A nanobody against a RusA-like endonuclease

We start with a 114-residue nanobody whose model sits across a helical surface of its target and the neighbouring loops, with CDR2 against a helix and CDR3 against the loops. The target is a Holliday junction resolvase RusA-like endonuclease from an unclassified Bosea, possibly a single domain of it. Every structure we look at is computed, and every verdict on binding comes from a prediction about the interface rather than a measurement.

Target sequence: MKVVQLDLPLPVSANRIWRTTKTGRTYLNPEYKDWRKAALTSLWTQKPAGGFPYFSGAFDAQITVALKMRGDIDNRIKPLLDFLASAGIIENDKHAHGASITRSADVRAGMCRVHVYETKEAA

Starting nanobody: QVQLVETGGGLVQPGGSLRLSCTASGFTSPPGAMTWYRQAPGKQRELVAVIFVADGYTNYTDSVRGRFTISRDNTKNMVYLQMNSLKPEDTAVYYCNVNNRDSWGQGTQVTVSS

The predicted pose of the binder on its target:
Amino acid sequence: MKVVQLDLPLPVSANRIWRTTKTGRTYLNPEYKDWRKAALTSLWTQKPAGGFPYFSGAFDAQITVALKMRGDIDNRIKPLLDFLASAGIIENDKHAHGASITRSADVRAGMCRVHVYETKEAA
Amino acid sequence: QVQLVETGGGLVQPGGSLRLSCTASGFTSPPGAMTWYRQAPGKQRELVAVIFVADGYTNYTDSVRGRFTISRDNTKNMVYLQMNSLKPEDTAVYYCNVNNRDSWGQGTQVTVSS
Repeated sequence: MKVVQLDLPLPVSANRIWRTTKTGRTYLNPEYKDWRKAALTSLWTQKPAGGFPYFSGAFDAQITVALKMRGDIDNRIKPLLDFLASAGIIENDKHAHGASITRSADVRAGMCRVHVYETKEAA
Repeated sequence: QVQLVETGGGLVQPGGSLRLSCTASGFTSPPGAMTWYRQAPGKQRELVAVIFVADGYTNYTDSVRGRFTISRDNTKNMVYLQMNSLKPEDTAVYYCNVNNRDSWGQGTQVTVSS
């Protein structure tokens, strides 16, 4: 069974990935760009020797955030799934069978834990 | 179906240089990460270098850092590995990959021998 566990910096919330100018044009938030660089560095330092598995089919994601994280926790799911797709861990977030996010004292402020595993059917 | 074709390997003396190329095709989703691996006889395949397409961020295993450079052609699904200051321990079959798929090309042999 394919499985990945990652410790990553906490992403900006989903509603802050894009910013809108006064004239209505959208652009990518610089804070999100900076987060992506930090997340890629974290991904590399955690890599197994053979690389991370690739999830081309159905997967489940379990996300854990710090107990005292500010804001709505559900807004952190999308930027993390988007990151996993763009980093080549999952093929597409539409294949998510389930995604959960919980608070835990085991996670430091400013960090999150992401556990991705292949969804296997009961026989 | 995904196809990976590695070229550019050969026999070279220690201290020499080679440039590997990889053509990747048949993807249904855009590539996120493009990687080079190598496998020496009797050893497991090991990750050598990565480039993340969206950011251009690169990284390397410690044994090649400063000697190897990964790059890609943005207009083609091609990835390259420039290998300088080659050592006998770099002798291996080199494979490219996209998103660590369980689909591999035939690889390209690099042999560093005096």

Numbering runs sequentially along each chain, with no antibody scheme. In CDR2, the binder's V50 and N59 lie against the target's W44, and N59 also hydrogen-bonds to it. The binder's F52 meets the target's L40, L43 and A87, its D55 forms a salt bridge with the target's R36, and its Y57 covers the target's L40 and T41.

In CDR3, the binder's N99 and R101 meet the target's Y54, while N100 rests on the target's G51 and F52. From CDR1, S29 hydrogen-bonds to the target's E91, and the framework's L47 leans on the target's W44 and K47. All replacements are in the binder. Each mutant is made from, and compared with, the best design so far, which we call the working design.

Mutant 1. We try Y57→L, and it ranks far worse. The CDR2 tyrosine lies across the target's L40 and T41 and hydrogen-bonds to T41. Leucine is still hydrophobic, but it has neither the flat ring nor the hydroxyl, and either could matter on a helix face that mixes greasy and polar groups. The calculation cannot place this mutant with confidence, so we have no new contacts to inspect. We keep the starting design.

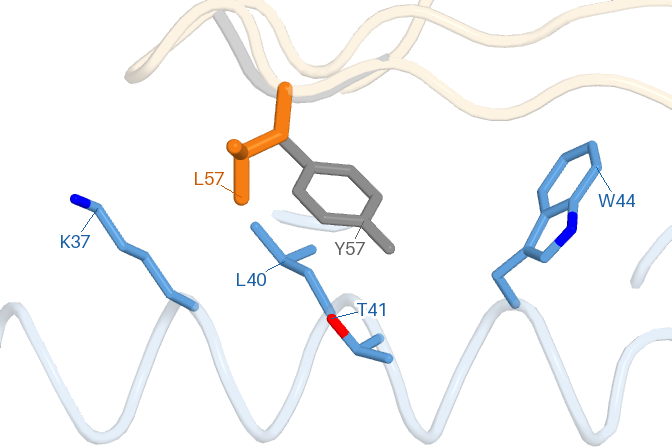
Y57→L laid onto the earlier design's pose near the target's K37, L40, T41 and W44, with the old side chain gray, the new one orange and target residues blue. In every panel, a dashed line is a polar contact in that particular model; the text goes by what most predictions agree on, which may be fewer bonds.

Mutant 2. For G32→L + Y57→M, the predicted effect is strongly negative. The glycine, in CDR1, only grazes the target's S86 and G88, and leucine adds bulk there. Methionine offers a flexible chain in place of the tyrosine's ring and its bond to the target's T41. No reliable binding arrangement emerges. Losing the tyrosine could be enough to explain that, but we cannot separate the two replacements, and we keep neither.

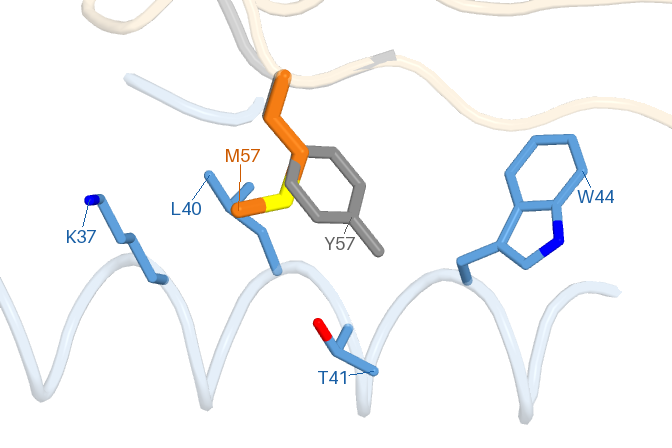
Y57→M laid onto the earlier design's pose, beside the target's K37, L40, T41 and W44.

Mutant 3. R101→I is predicted to diminish binding sharply. This CDR3 arginine both lies against the target's Y54 and hydrogen-bonds to it. Isoleucine is short, branched and uncharged, and the model no longer settles on a dependable pose. A plausible reading is that the site suits a long side chain with a positive tip. Arginine stays.

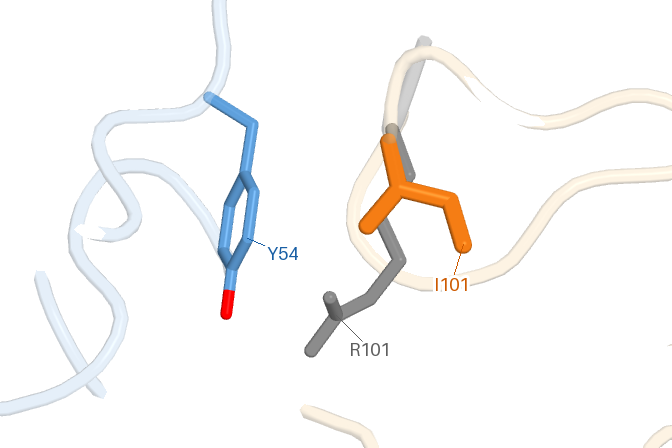
R101→I laid onto the earlier design's pose, next to the target's Y54.

Mutant 4. Next is A33→V, which the calculation favors. The CDR1 alanine scarcely reaches the target's A87 and G88, whereas valine makes proper contact with A87. Its extra methyl groups probably fill a small gap beside that nonpolar residue.

CDR3 adjusts too. The binder's N100 trades its hydrogen bond with the backbone of the target's F52 for one with the backbone of G88, and the binder's N99 comes away from G88. The gain may therefore be partly indirect. V33 enters the working design.

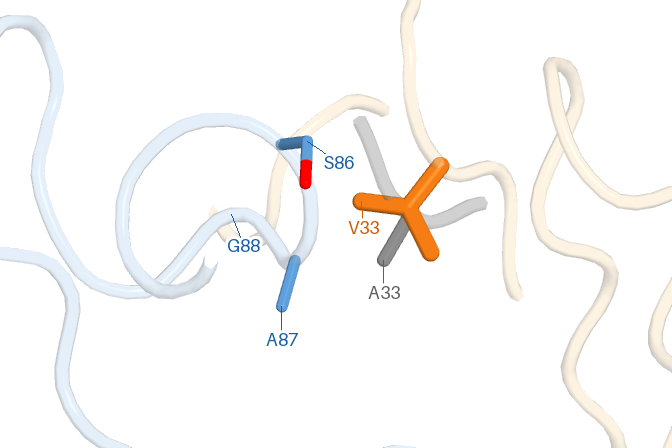
A33→V with the target's S86, A87 and G88.

Mutant 5. N59→L ranks worse. In the working design, this CDR2 asparagine rests against the target's W44, and leucine does the same. You might expect a greasier residue to suit a tryptophan, but contacts are lost nearby: the binder's D55 no longer lies against the target's L40, nor Y57 against T41. That suggests leucine nudges CDR2 out of its fit along the helix. We keep asparagine.

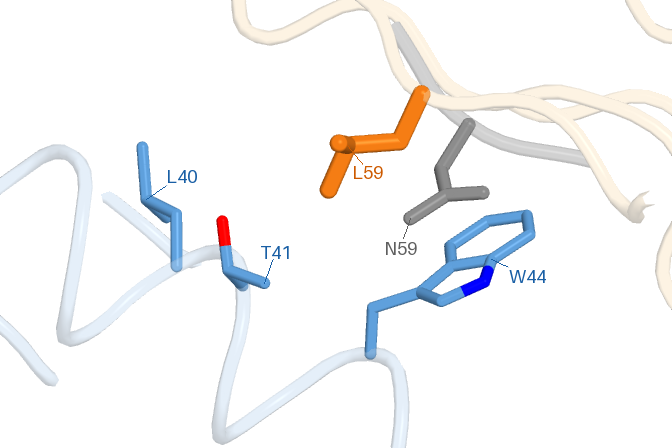
N59→L with the target's L40, T41 and W44.

Mutant 6. With F52→D, the calculation disfavors the mutant heavily. The binder's phenylalanine sits in a hydrophobic patch made by the target's L40, L43 and A87. Aspartate removes the ring and brings a charge to a surface poorly equipped to compensate for lost water. Both probably count against it, although the pose is too uncertain to show how. The working design is unchanged.

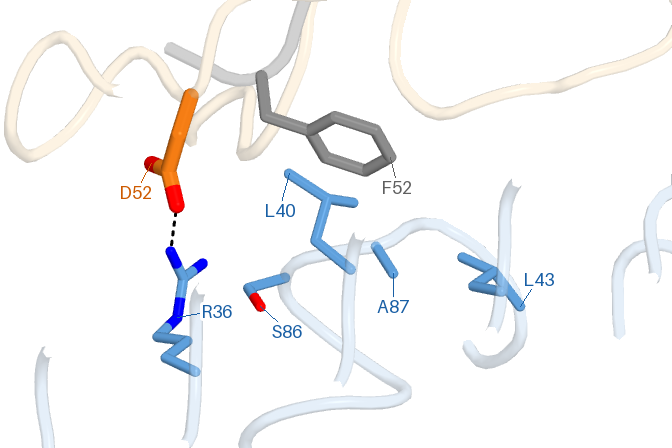
F52→D with the target's R36, L40, L43, S86 and A87.

Mutant 7. V50→T is predicted to boost binding. Threonine has nearly the shape of valine, with a hydroxyl in place of one methyl, and both rest against the target's W44. The differences appear in CDR3, where the binder's N99 regains the target's G88 and R101 picks up a hydrogen bond to the target's Y54 in this model. A subtle change in seating may be responsible, since the contact at position 50 does not itself explain the gain. We carry T50 forward with V33.

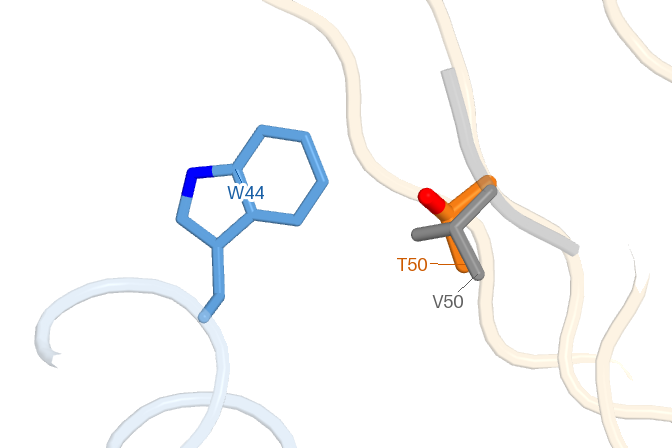
V50→T beside the target's W44.

Mutant 8. For N59→R, the ranking is far worse. Arginine still touches the target's W44, and the binder's R101 even gains a salt bridge to the target's E91. But the binder's N99 loses the target's G88, while N100 loses both its contact with the target's F52 and a hydrogen bond to the backbone of A87. Together with the leucine result, this suggests that larger residues at 59 unsettle the surrounding fit. Asparagine remains.

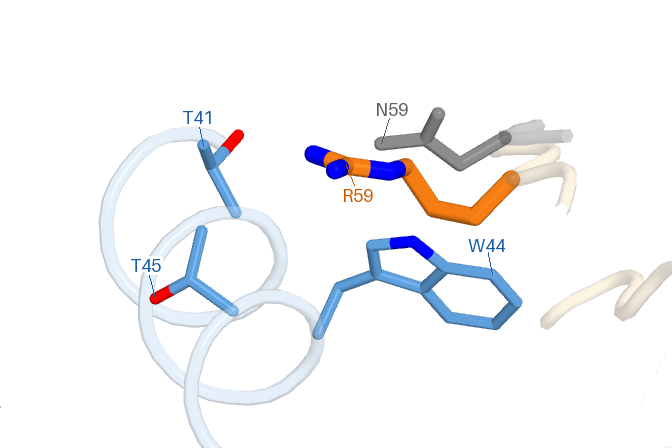
N59→R with the target's T41, W44 and T45.

Mutant 9. The pair G32→R + R101→K has a positive predicted effect. Where glycine only brushed the target's S86, arginine lies against it and reaches on to hydrogen-bond with the backbone of the target's E91. In CDR3, lysine stays against the target's Y54 but lacks the arginine's hydrogen bond. The binder's N99 also loses the target's Y54 and G88, and N100 loses the target's F52.

So CDR1 gains contacts while CDR3 gives some up. The new reach from position 32 is an appealing explanation, but the replacements arrive together and neither can claim the credit. Both join the working design.

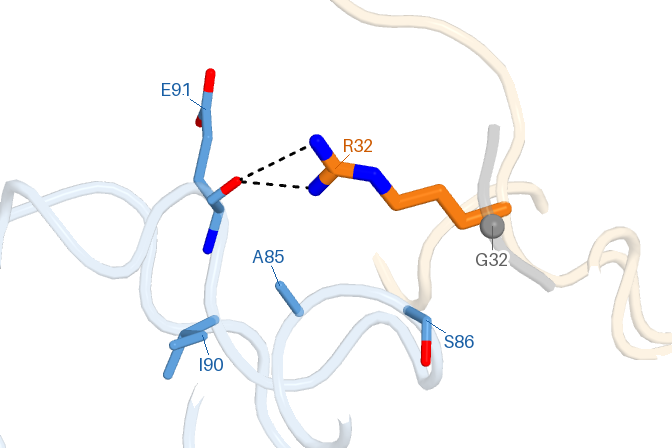
G32→R with the target's A85, S86, I90 and E91.

Mutant 10. V33→H + K101→R is strongly disfavored by the calculation. Histidine keeps valine's contact with the target's A87 and adds a hydrogen bond to its backbone, while arginine, like lysine, rests against the target's Y54. Meanwhile the binder's F52 loses the target's L43. Perhaps the larger histidine props the hydrophobic patch apart, though this pair does not isolate it. Notice that an added hydrogen bond can accompany a much poorer prediction. We retain V33 and K101.

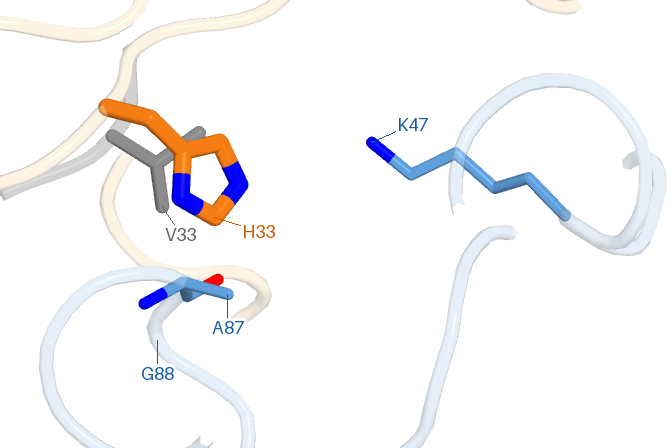
V33→H with the target's K47, A87 and G88.

Mutant 11. Y57→F is predicted to diminish binding. This replacement removes only the hydroxyl. The ring still meets the target's L40, but both the packing and the hydrogen bond with the target's T41 disappear. A new contact between the binder's S29 and the target's E91 does not make up the difference. We can infer that the hydroxyl helps hold the ring across the helix, and we keep tyrosine.

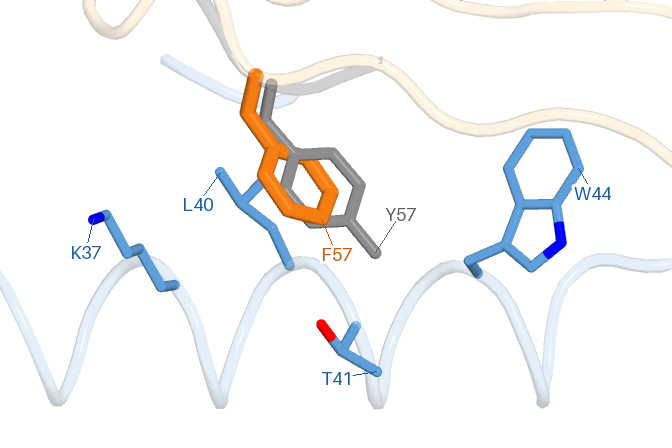
Y57→F with the target's K37, L40, T41 and W44.

Mutant 12. The predicted effect of D55→S is negative. The CDR2 aspartate pairs with the positive charge of the target's R36 and also lies against L40. Serine, shorter and neutral, hardly reaches either. Losing the salt bridge is the likely cost, perhaps along with the lost packing. D55 stays.

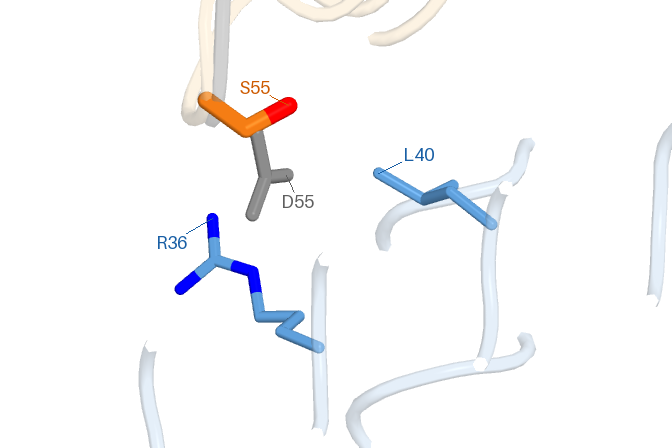
D55→S with the target's R36 and L40.

Mutant 13. V33→A + T50→V ranks far below the working design. This restores two starting residues, shrinking the side chain against the target's A87 and removing the hydroxyl beside its W44. The prediction yields no trustworthy pose. The result agrees with the earlier gains from each position, and suggests that R32 and K101 depend on at least one of them. V33 and T50 both remain.

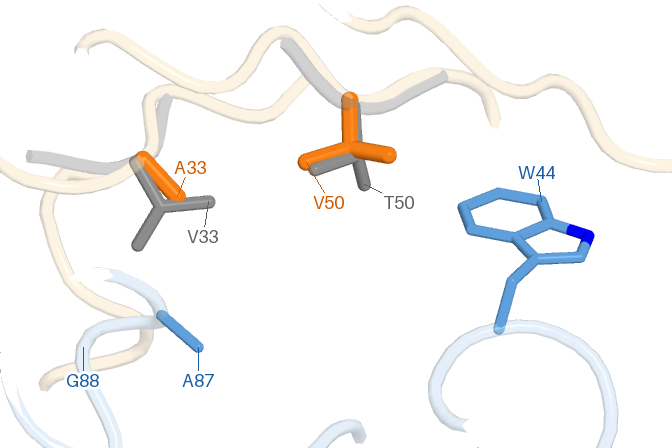
V33→A + T50→V laid onto the earlier design's pose, with the target's W44, A87 and G88.

Mutant 14. Y57→V is disfavored. Like phenylalanine, valine touches the target's L40 but loses the tyrosine's packing and hydrogen bond with T41. The drop is milder than with leucine, but the working design has changed since then, so the comparison is not direct. Hydrophobic contact with L40 alone seems insufficient, and tyrosine holds its place.

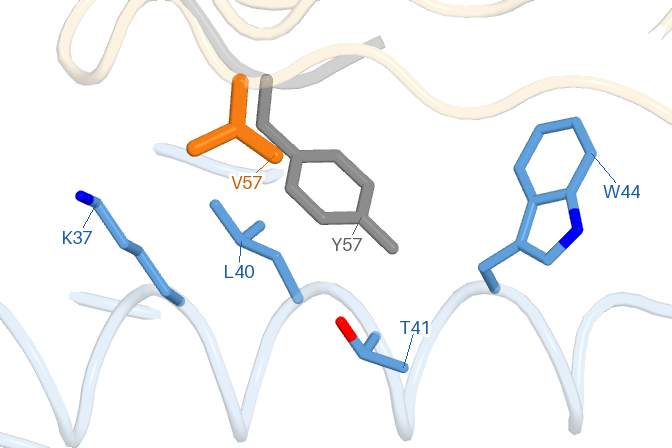
Y57→V with the target's K37, L40, T41 and W44.

Mutant 15. For V33→H + T50→L, the predicted loss of binding is large. Both replacements enlarge small branched residues, one facing the target's A87 and the other its W44. Crowding is a reasonable guess, but the placement is too doubtful to check it. Histidine at 33 has now appeared in two poorly ranked mutants, each time with another replacement, so the case against it is only suggestive. We take neither change.

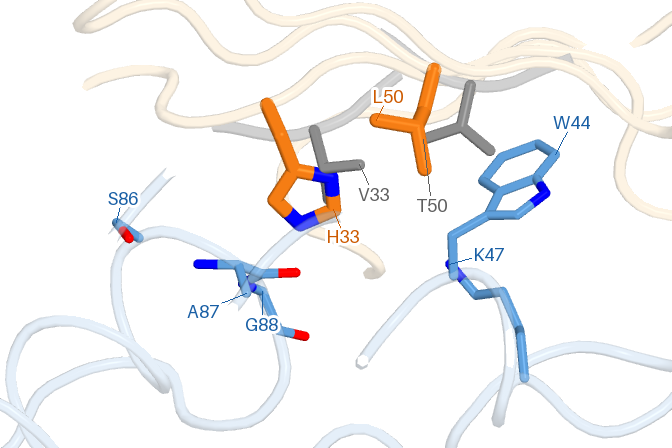
V33→H + T50→L with the target's W44, K47, S86, A87 and G88.

Mutant 16. R32→K ranks about the same. Lysine reproduces arginine's contact with the target's S86 and its hydrogen bond to the backbone of E91, although the binder's V33 slips off the target's A87. It appears that a long chain ending in a positively charged hydrogen-bond donor serves here, whichever residue supplies it. With no clear gain, we stay with arginine.

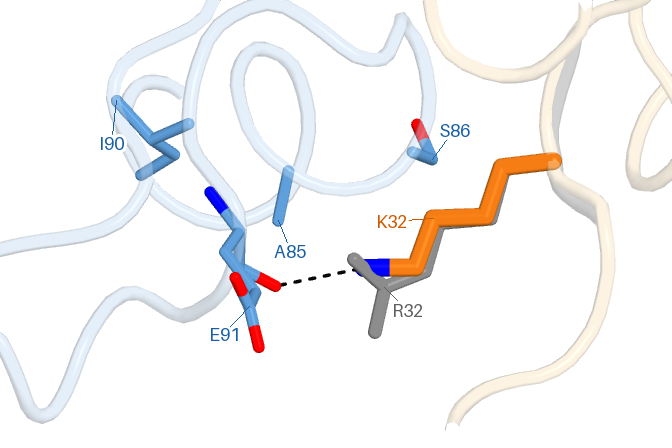
R32→K with the target's A85, S86, I90 and E91.

Mutant 17. F52→S has a negative predicted effect. The binder's phenylalanine spans the target's L40, L43 and A87, while serine only skims L40. Since serine is uncharged, this suggests that leaving the patch unfilled is costly in itself, apart from any penalty for the charge that aspartate brought. We keep the ring.

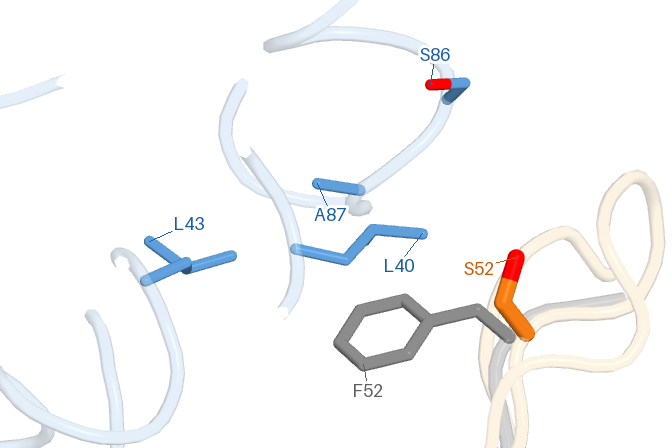
F52→S with the target's L40, L43, S86 and A87.

Mutant 18. F52→G ranks far worse. Glycine leaves no side chain to cover the target's L40, L43 and A87, and may also loosen CDR2. No convincing pose is found. As with aspartate and serine, the simplest inference is that the patch needs a large hydrophobic partner, and the binder's F52 stays.

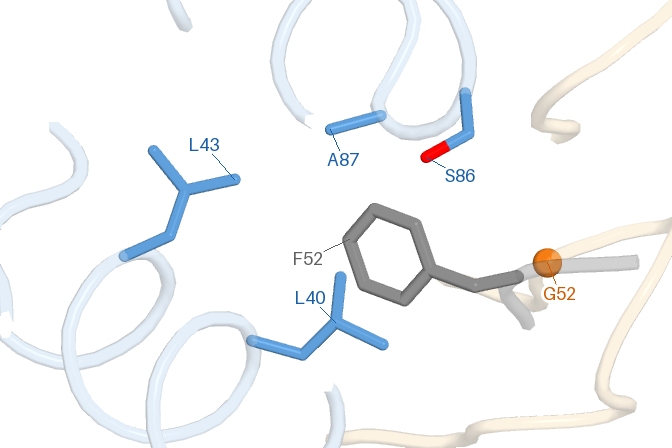
F52→G with the target's L40, L43, S86 and A87.

The best design overall is therefore mutant 9, which carries G32→R + A33→V + V50→T + R101→K. It ranks far better than the start, and its predicted interface is moderately confident.

Final nanobody: QVQLVETGGGLVQPGGSLRLSCTASGFTSPPRVMTWYRQAPGKQRELVATIFVADGYTNYTDSVRGRFTISRDNTKNMVYLQMNSLKPEDTAVYYCNVNNKDSWGQGTQVTVSS

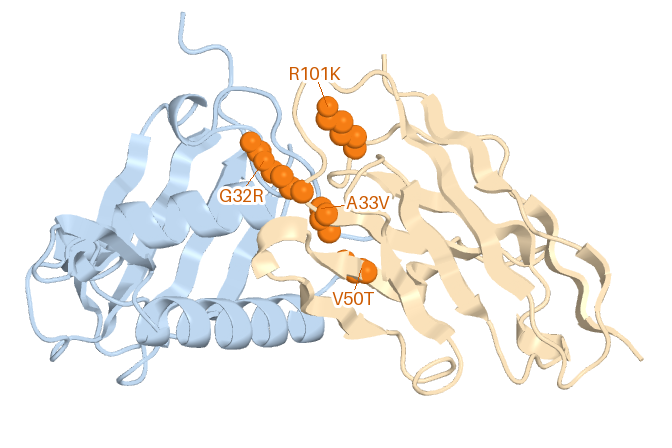
The whole final complex, with the target pale blue, the binder pale orange and the side chains that differ from the start as orange spheres.

So what does this target want from a binder? Along the helix, the predictions favor three CDR2 residues that were there from the beginning: a large hydrophobic ring at 52 for the target's L40, L43 and A87, an aspartate at 55 for its R36, and a tyrosine at 57 whose hydroxyl reaches its T41. Around the target's W44, they favor compact polar residues, threonine at 50 and asparagine at 59, alongside the framework's L47.

In CDR1, they favor valine at 33 against the target's A87, and accept either arginine or lysine at 32, reaching past the target's S86 to the backbone of E91. In CDR3, the best model has N100 bonded to the backbone of the target's A87 and G88, and a long, positive residue at 101 against its Y54. The advantage of R32 and K101 is seen only as a pair.

The predictions argue against small or acidic residues at 52, losing the charge at 55, swapping the tyrosine for a purely hydrophobic residue, enlarging 59, and isoleucine at 101. More tentatively, they also discourage histidine at 33 and leucine at 50.